User: How can a helical binder cover a site where aromatic and aliphatic side chains lie among charged residues and exposed strand backbone? The target is a bacterial HicA family toxin from a type II toxin-antitoxin system.

Target: MTKSRKLLDRIRNNPKAVSFDDLDKALRDCGFTRRQPRGGSSHYFYTYGEQTLSVPYKRPYVREIYVKHALALIEQAMEEDV

Starting minibinder: SEEELREVKRKIVKTLRKISAVAKKIMKALDELEASESKRERKKLKKRIKELMARDEELTKEGAELMAEKERLLQ

Predicted starting complex, target first:
């Protein structure tokens, strides 16, 4: 089992306890590009092809809705490899 | 009930689609801002980005409330 799959499984199993760093790594490992707007925003943006999501930075854990949204897009990106 | 849970799940999907659409608009506006040398256009773009970020925060709050409702229904 690869490190990326192990991370994804951990995130899937407990989406309420996912740090920003773990979610960021999972997204970037799957090919998403991160961008942070200048001007003090706590939001990070991730793009992969036509898919875009927003993830607000929060400690100790990112809010669950963003984790579940990211997981759905990661699964789509992995399945749309034609 | 299963009908209530299905409705909440539908609303969550709809909210996530809205969040994604706003994020795309923010990314496009950021690209335009980085390419712009016009003081007037840069001011307009900064205002638009601020408004879009506020919309993103509203949708985020709605999504969190829907997720909490979904969890309650699954109990």

Expert: It has to bury nonpolar surface without leaving polar groups short of partners, here using two helices. The structures and binding outcomes are all predictions, with no experimental measurements behind them.

User: Consider L30F+T60A. Does it raise, lower or preserve predicted binding?

Expert: It raises it. In the binder's first helix, Leu30 lies against target Arg35 and Pro37, whereas Phe30 meets Pro37 and Phe45, plausibly good partners for a ring. In the second helix, Ala60 gives up threonine's hydrogen bond to target Tyr66 but still touches that residue and adds Ile65. Neither edit can be credited alone. Both carry forward into the reference, the best design so far.

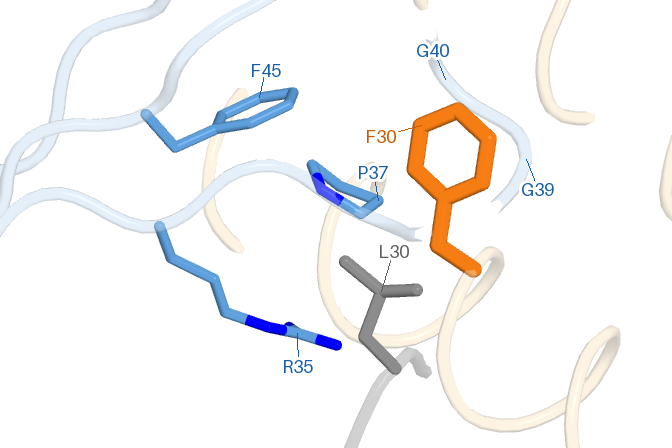
L30F near target Arg35, Pro37 and Phe45, with the old side chain gray, the new one orange and target residues blue. Throughout, dashed lines are the polar contacts of just the one model drawn; the text goes by what most predictions agree on, which may be fewer bonds.

User: Is it correct to say that S20H+A60Q outperforms the reference?

Expert: No, it is predicted to underperform badly. Binder Ser20 hydrogen-bonds to the backbone of target Thr52, and binder Ala60 sits against target Ile65 and Tyr66. Larger side chains may crowd these spots, but the variant cannot be placed reliably, so the cause is uncertain.

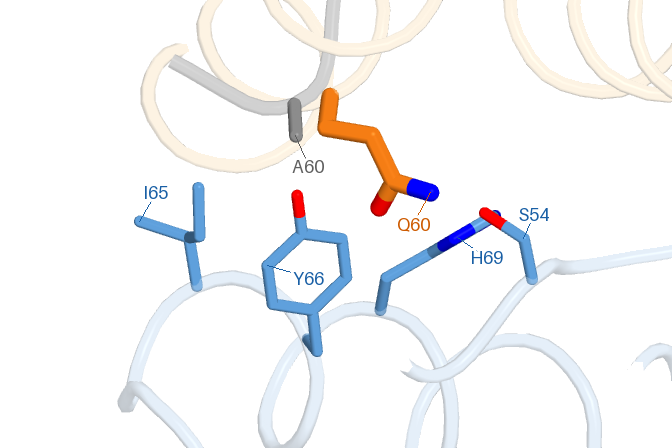
A60Q beside target Ser54, Ile65, Tyr66 and His69.

User: Is A23H likely to gain or lose affinity?

Expert: It is expected to lose affinity. Binder Ala23, in the first helix, faces target strand residues Phe45, Thr52 and Leu53. Histidine keeps these and reaches Ser54, but binder Ser20 and Lys24 lose their hydrogen bonds to the target backbone, and binder Leu16 leaves target Ala72. The ring may wedge the helix away.

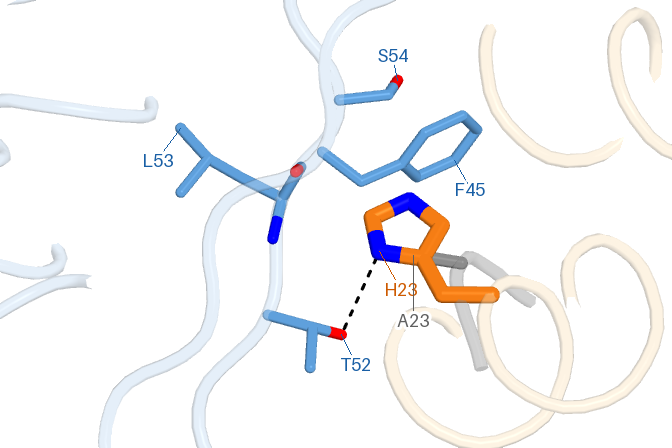
A23H with target Phe45, Thr52, Leu53 and Ser54.

User: Describe the predicted binding consequence of I19V+D31H.

Expert: Decline. On the first helix, Val19 touches target His69 just as isoleucine does. His31, however, loses aspartate's salt bridge to target Arg35 and finds no lasting partner. The missing charge pair is the likelier cause, though this trial does not separate the edits.

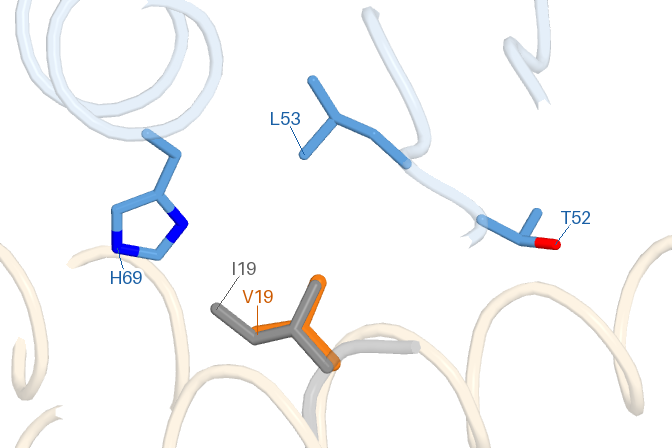
I19V near target Thr52, Leu53 and His69.

User: Does A23I+M67W raise, lower or preserve binding?

Expert: It preserves it, in the prediction, so the reference stays. Binder Ile23 keeps alanine's partners and adds target Ser54. On the second helix, Trp67 keeps methionine's contacts with target Lys68 and His69 and adds Ala72. Binder Asp56 gains a hydrogen bond to target Ser54, while binder Leu16, Met27 and Ala60 each lose some packing. Gains and losses may cancel.

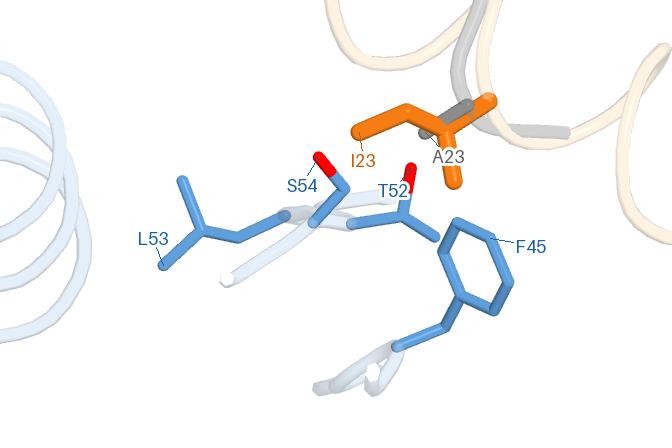
A23I with target Phe45, Thr52, Leu53 and Ser54.

User: Does I26Y outperform the reference?

Expert: No, it is predicted to underperform. Binder Ile26, on the first helix, rests on target Phe45. Tyrosine also reaches target Ser54 and hydrogen-bonds to His43, but binder Ala23 loses target Phe45 and binder Met27 loses target Thr52. The large ring may win its contacts at its neighbours' expense.

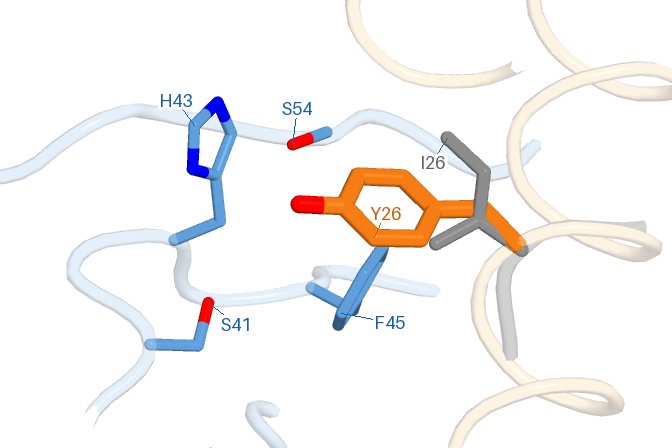
I26Y beside target His43, Phe45 and Ser54.

User: Assess whether I26M+E34Q is likely to gain or lose affinity.

Expert: Likely neither; computed affinity holds, and the reference is unchanged. Binder Met26 takes over isoleucine's contact with target Phe45. Further along the helix, Gln34 still touches target Arg38 but lacks glutamate's salt bridge, which suggests that this pair is dispensable.

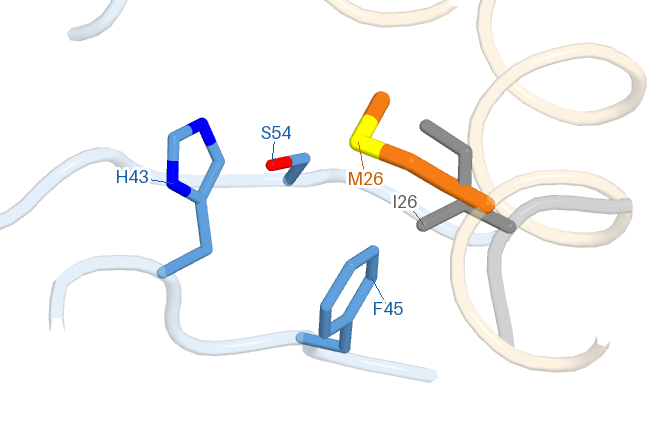
I26M beside target His43, Phe45 and Ser54.

User: What does A23M do to predicted binding?

Expert: Decline. Alanine fits against target Phe45, Thr52 and Leu53, while the methionine variant has no dependable bound arrangement to inspect. Histidine also does poorly here, yet isoleucine is tolerated alongside M67W, so the limit may be how far the side chain extends.

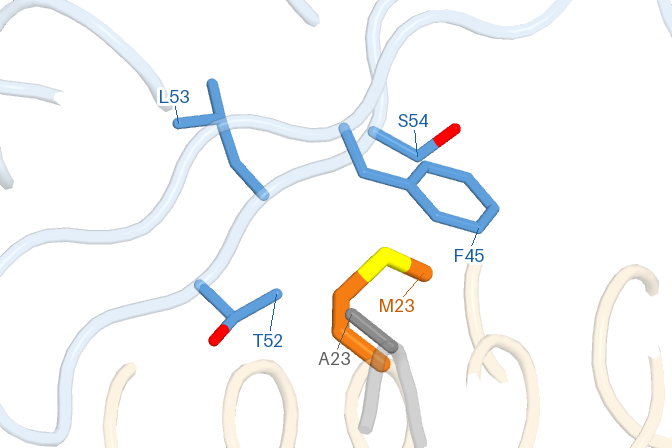
A23M with target Phe45, Thr52, Leu53 and Ser54.

User: Consider L16A+F30V. Does it raise, lower or preserve binding?

Expert: It lowers predicted binding sharply. Binder Leu16 lies against target Ala72 and Leu73, and binder Phe30 against target Pro37 and Phe45. Shrinking both plausibly loosens the first helix at widely spaced points. The variant's placement is uncertain, as is each edit's share of the loss.

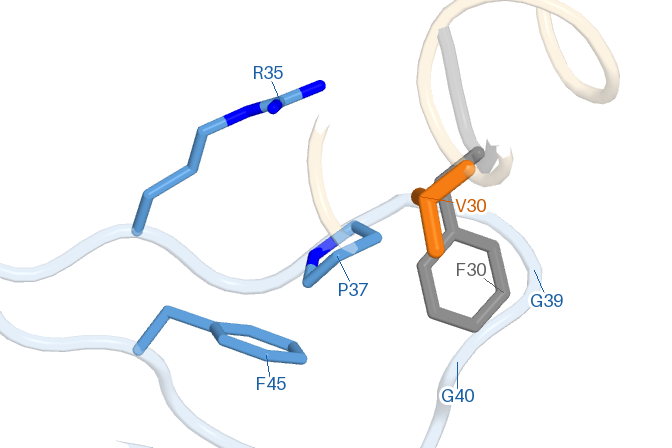
F30V laid onto the reference's pose, near target Arg35, Pro37 and Phe45.

User: Is it correct that L16M+E57I outperforms the reference?

Expert: No, predicted performance is on par, and neither edit is kept. Binder Met16 covers target Ala72 and Leu73 as leucine does. On the second helix, Ile57 gives up glutamate's salt bridge to target Arg63 and only grazes Arg63, Ile65 and Tyr66. New contacts elsewhere, including a hydrogen bond from binder Ser20 to the backbone of target Glu50, may compensate.

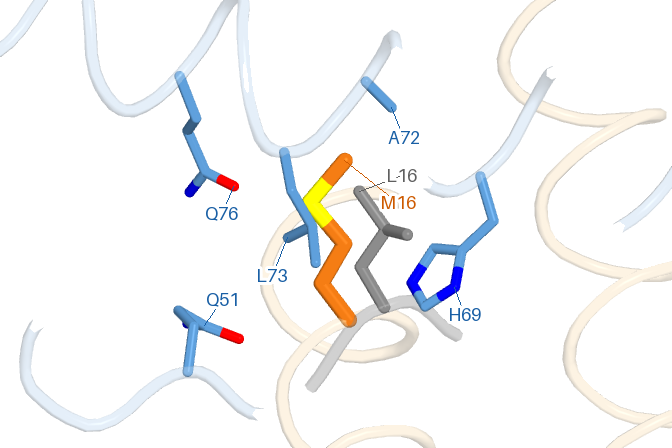
L16M near target His69, Ala72 and Leu73.

User: Is M53N likely to gain or lose affinity?

Expert: It is expected to lose affinity. Binder Met53, on the second helix, leans on target strand residue His43, which the shorter, polar asparagine scarcely reaches. Covering that ring seems to matter, and a new salt bridge from binder Lys70 to target Glu75 does not make up the loss.

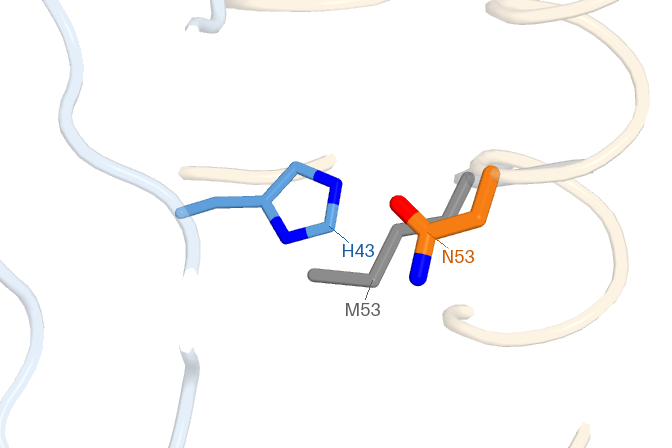
M53N beside target His43.

User: Give the predicted binding consequence of A64I.

Expert: None. On the second helix, Ile64 keeps alanine's contact with target Ile65 and adds Lys68, but binder Lys24, Met27 and Ala60 each lose some packing. The extra bulk appears to bring no net benefit, and the reference stands.

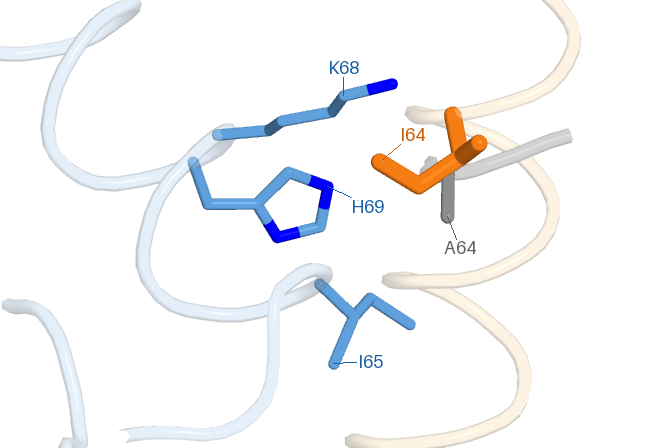
A64I with target Ile65, Lys68 and His69.

User: Does I26L+M27L raise, lower or preserve binding?

Expert: It raises predicted binding greatly. Binder Leu26 keeps isoleucine's contact with target Phe45. Binder Met27 touches target Phe45 and Thr52, whereas Leu27 touches Phe45 and Arg35. Elsewhere, binder Asp56 gains a hydrogen bond to target Tyr66, and binder Leu16 moves from target Ala72 and Leu73 to Ile65 and His69. The leucines may seat the whole binder better through their fit around Phe45, though their separate contributions are unknown. Both enter the reference.

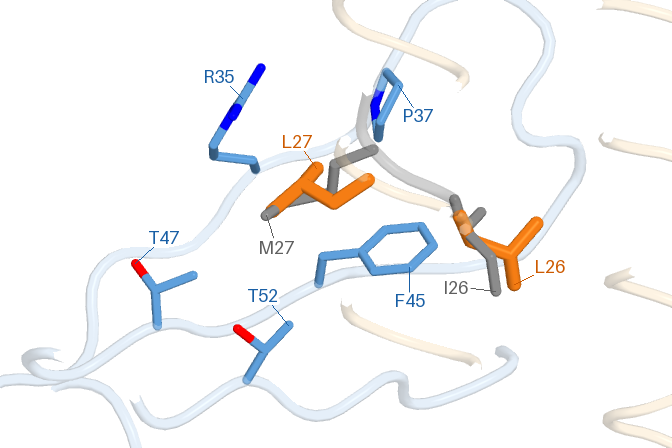
I26L+M27L near target Arg35, Phe45 and Thr52.

User: Does M67L outperform the reference?

Expert: Yes, it is predicted to, and it becomes the reference. Methionine and leucine both contact target helix residues Glu64, Ile65 and Lys68, so the contacts do not explain the gain. Leucine may simply give up less flexibility on binding.

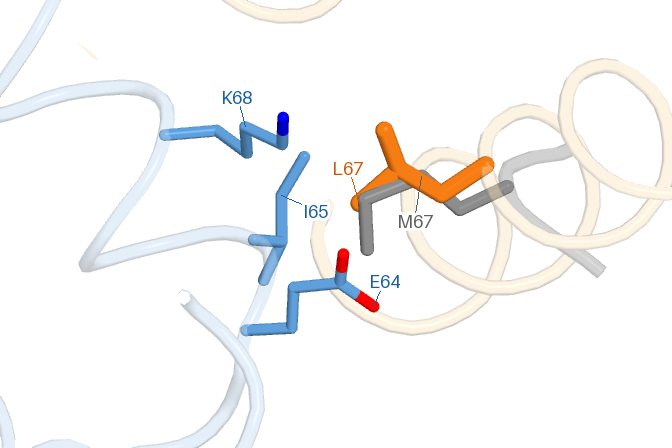
M67L with target Glu64, Ile65 and Lys68.

User: Assess whether D56E is likely to gain or lose affinity.

Expert: It is expected to lose a great deal. Binder Asp56, on the second helix, hydrogen-bonds to target Tyr66, while glutamate bonds to Ser54 instead and the binder shifts. Binder Ala60 leaves target Tyr66, and binder Leu16 slides from target Ile65 and His69 back to Ala72 and Leu73. With the charge unchanged, the extra methylene probably disturbs the alignment.

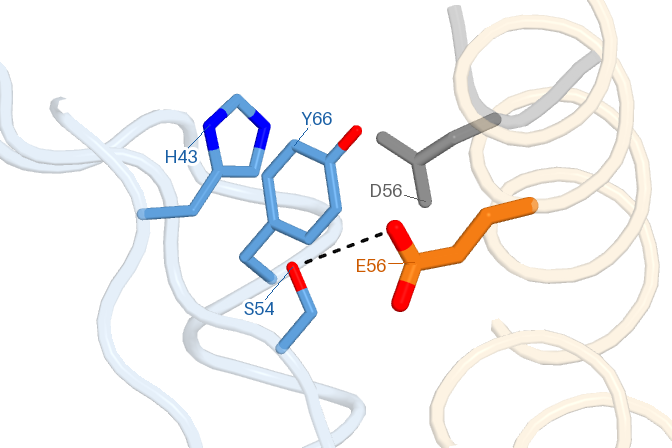
D56E near target His43, Ser54 and Tyr66.

User: Describe the predicted binding consequence of M53F+D56E.

Expert: Decline. Binder Phe53 keeps methionine's contact with target His43 and adds Phe45. Binder Glu56 again abandons target Tyr66, bonding to the side chain and backbone of Ser54, and binder Leu16 and Ala60 change as before. The loss is smaller than with D56E alone, so phenylalanine seems to cushion it, though its value alongside Asp56 is untested.

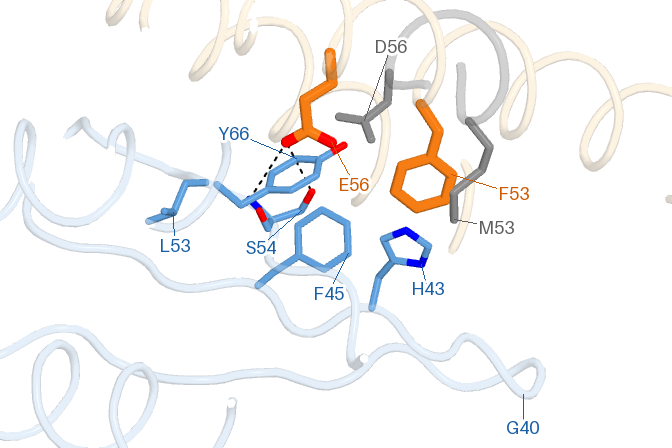
M53F+D56E with target His43, Phe45, Ser54 and Tyr66.

User: Which design comes out best overall?

Expert: The one carrying I26L+M27L+L30F+T60A+M67L. It is predicted to bind far better than the start, and its interface is modelled with confidence.

Final sequence: SEEELREVKRKIVKTLRKISAVAKKLLKAFDELEASESKRERKKLKKRIKELMARDEELAKEGAELLAEKERLLQ

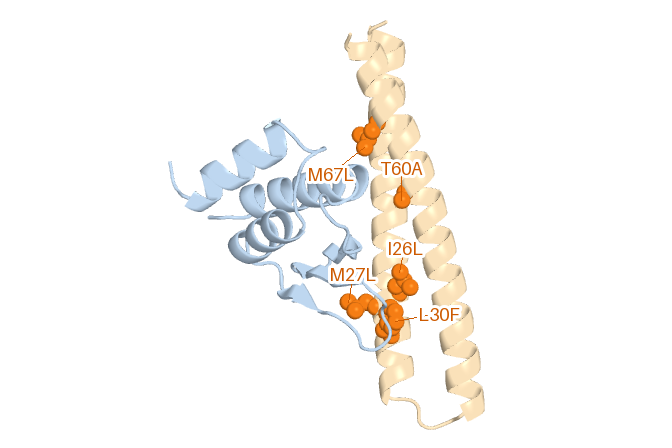
The final complex, with the target pale blue, the binder pale orange and side chains that differ from the start as orange spheres.

User: What does this target want from a binder?

Expert: The predictions favor nonpolar side chains fitted to two patches. Around target Pro37, His43 and Phe45, that means binder Leu26, Leu27 and Phe30, with a sizeable hydrophobic residue such as Met53. Along the target helix bearing Ile65, Tyr66 and His69, it means binder Leu16, Ile19 and Leu67, with a small Ala60. Several of these are tested only in pairs.

The favored polar links join binder Asp56 to target Tyr66 and, less certainly, binder Asp31 to target Arg35 and binder Ser20 to the backbone of target Thr52. Salt bridges from binder Glu34 and Glu57 look more negotiable.

On the binder, the predictions argue against histidine or methionine at 23, tyrosine at 26, asparagine at 53 and glutamate at 56, and against enlarging 20 and 60 together or shrinking 16 and 30 together. They favor side chains of well-matched length and shape over those that merely touch more of the target.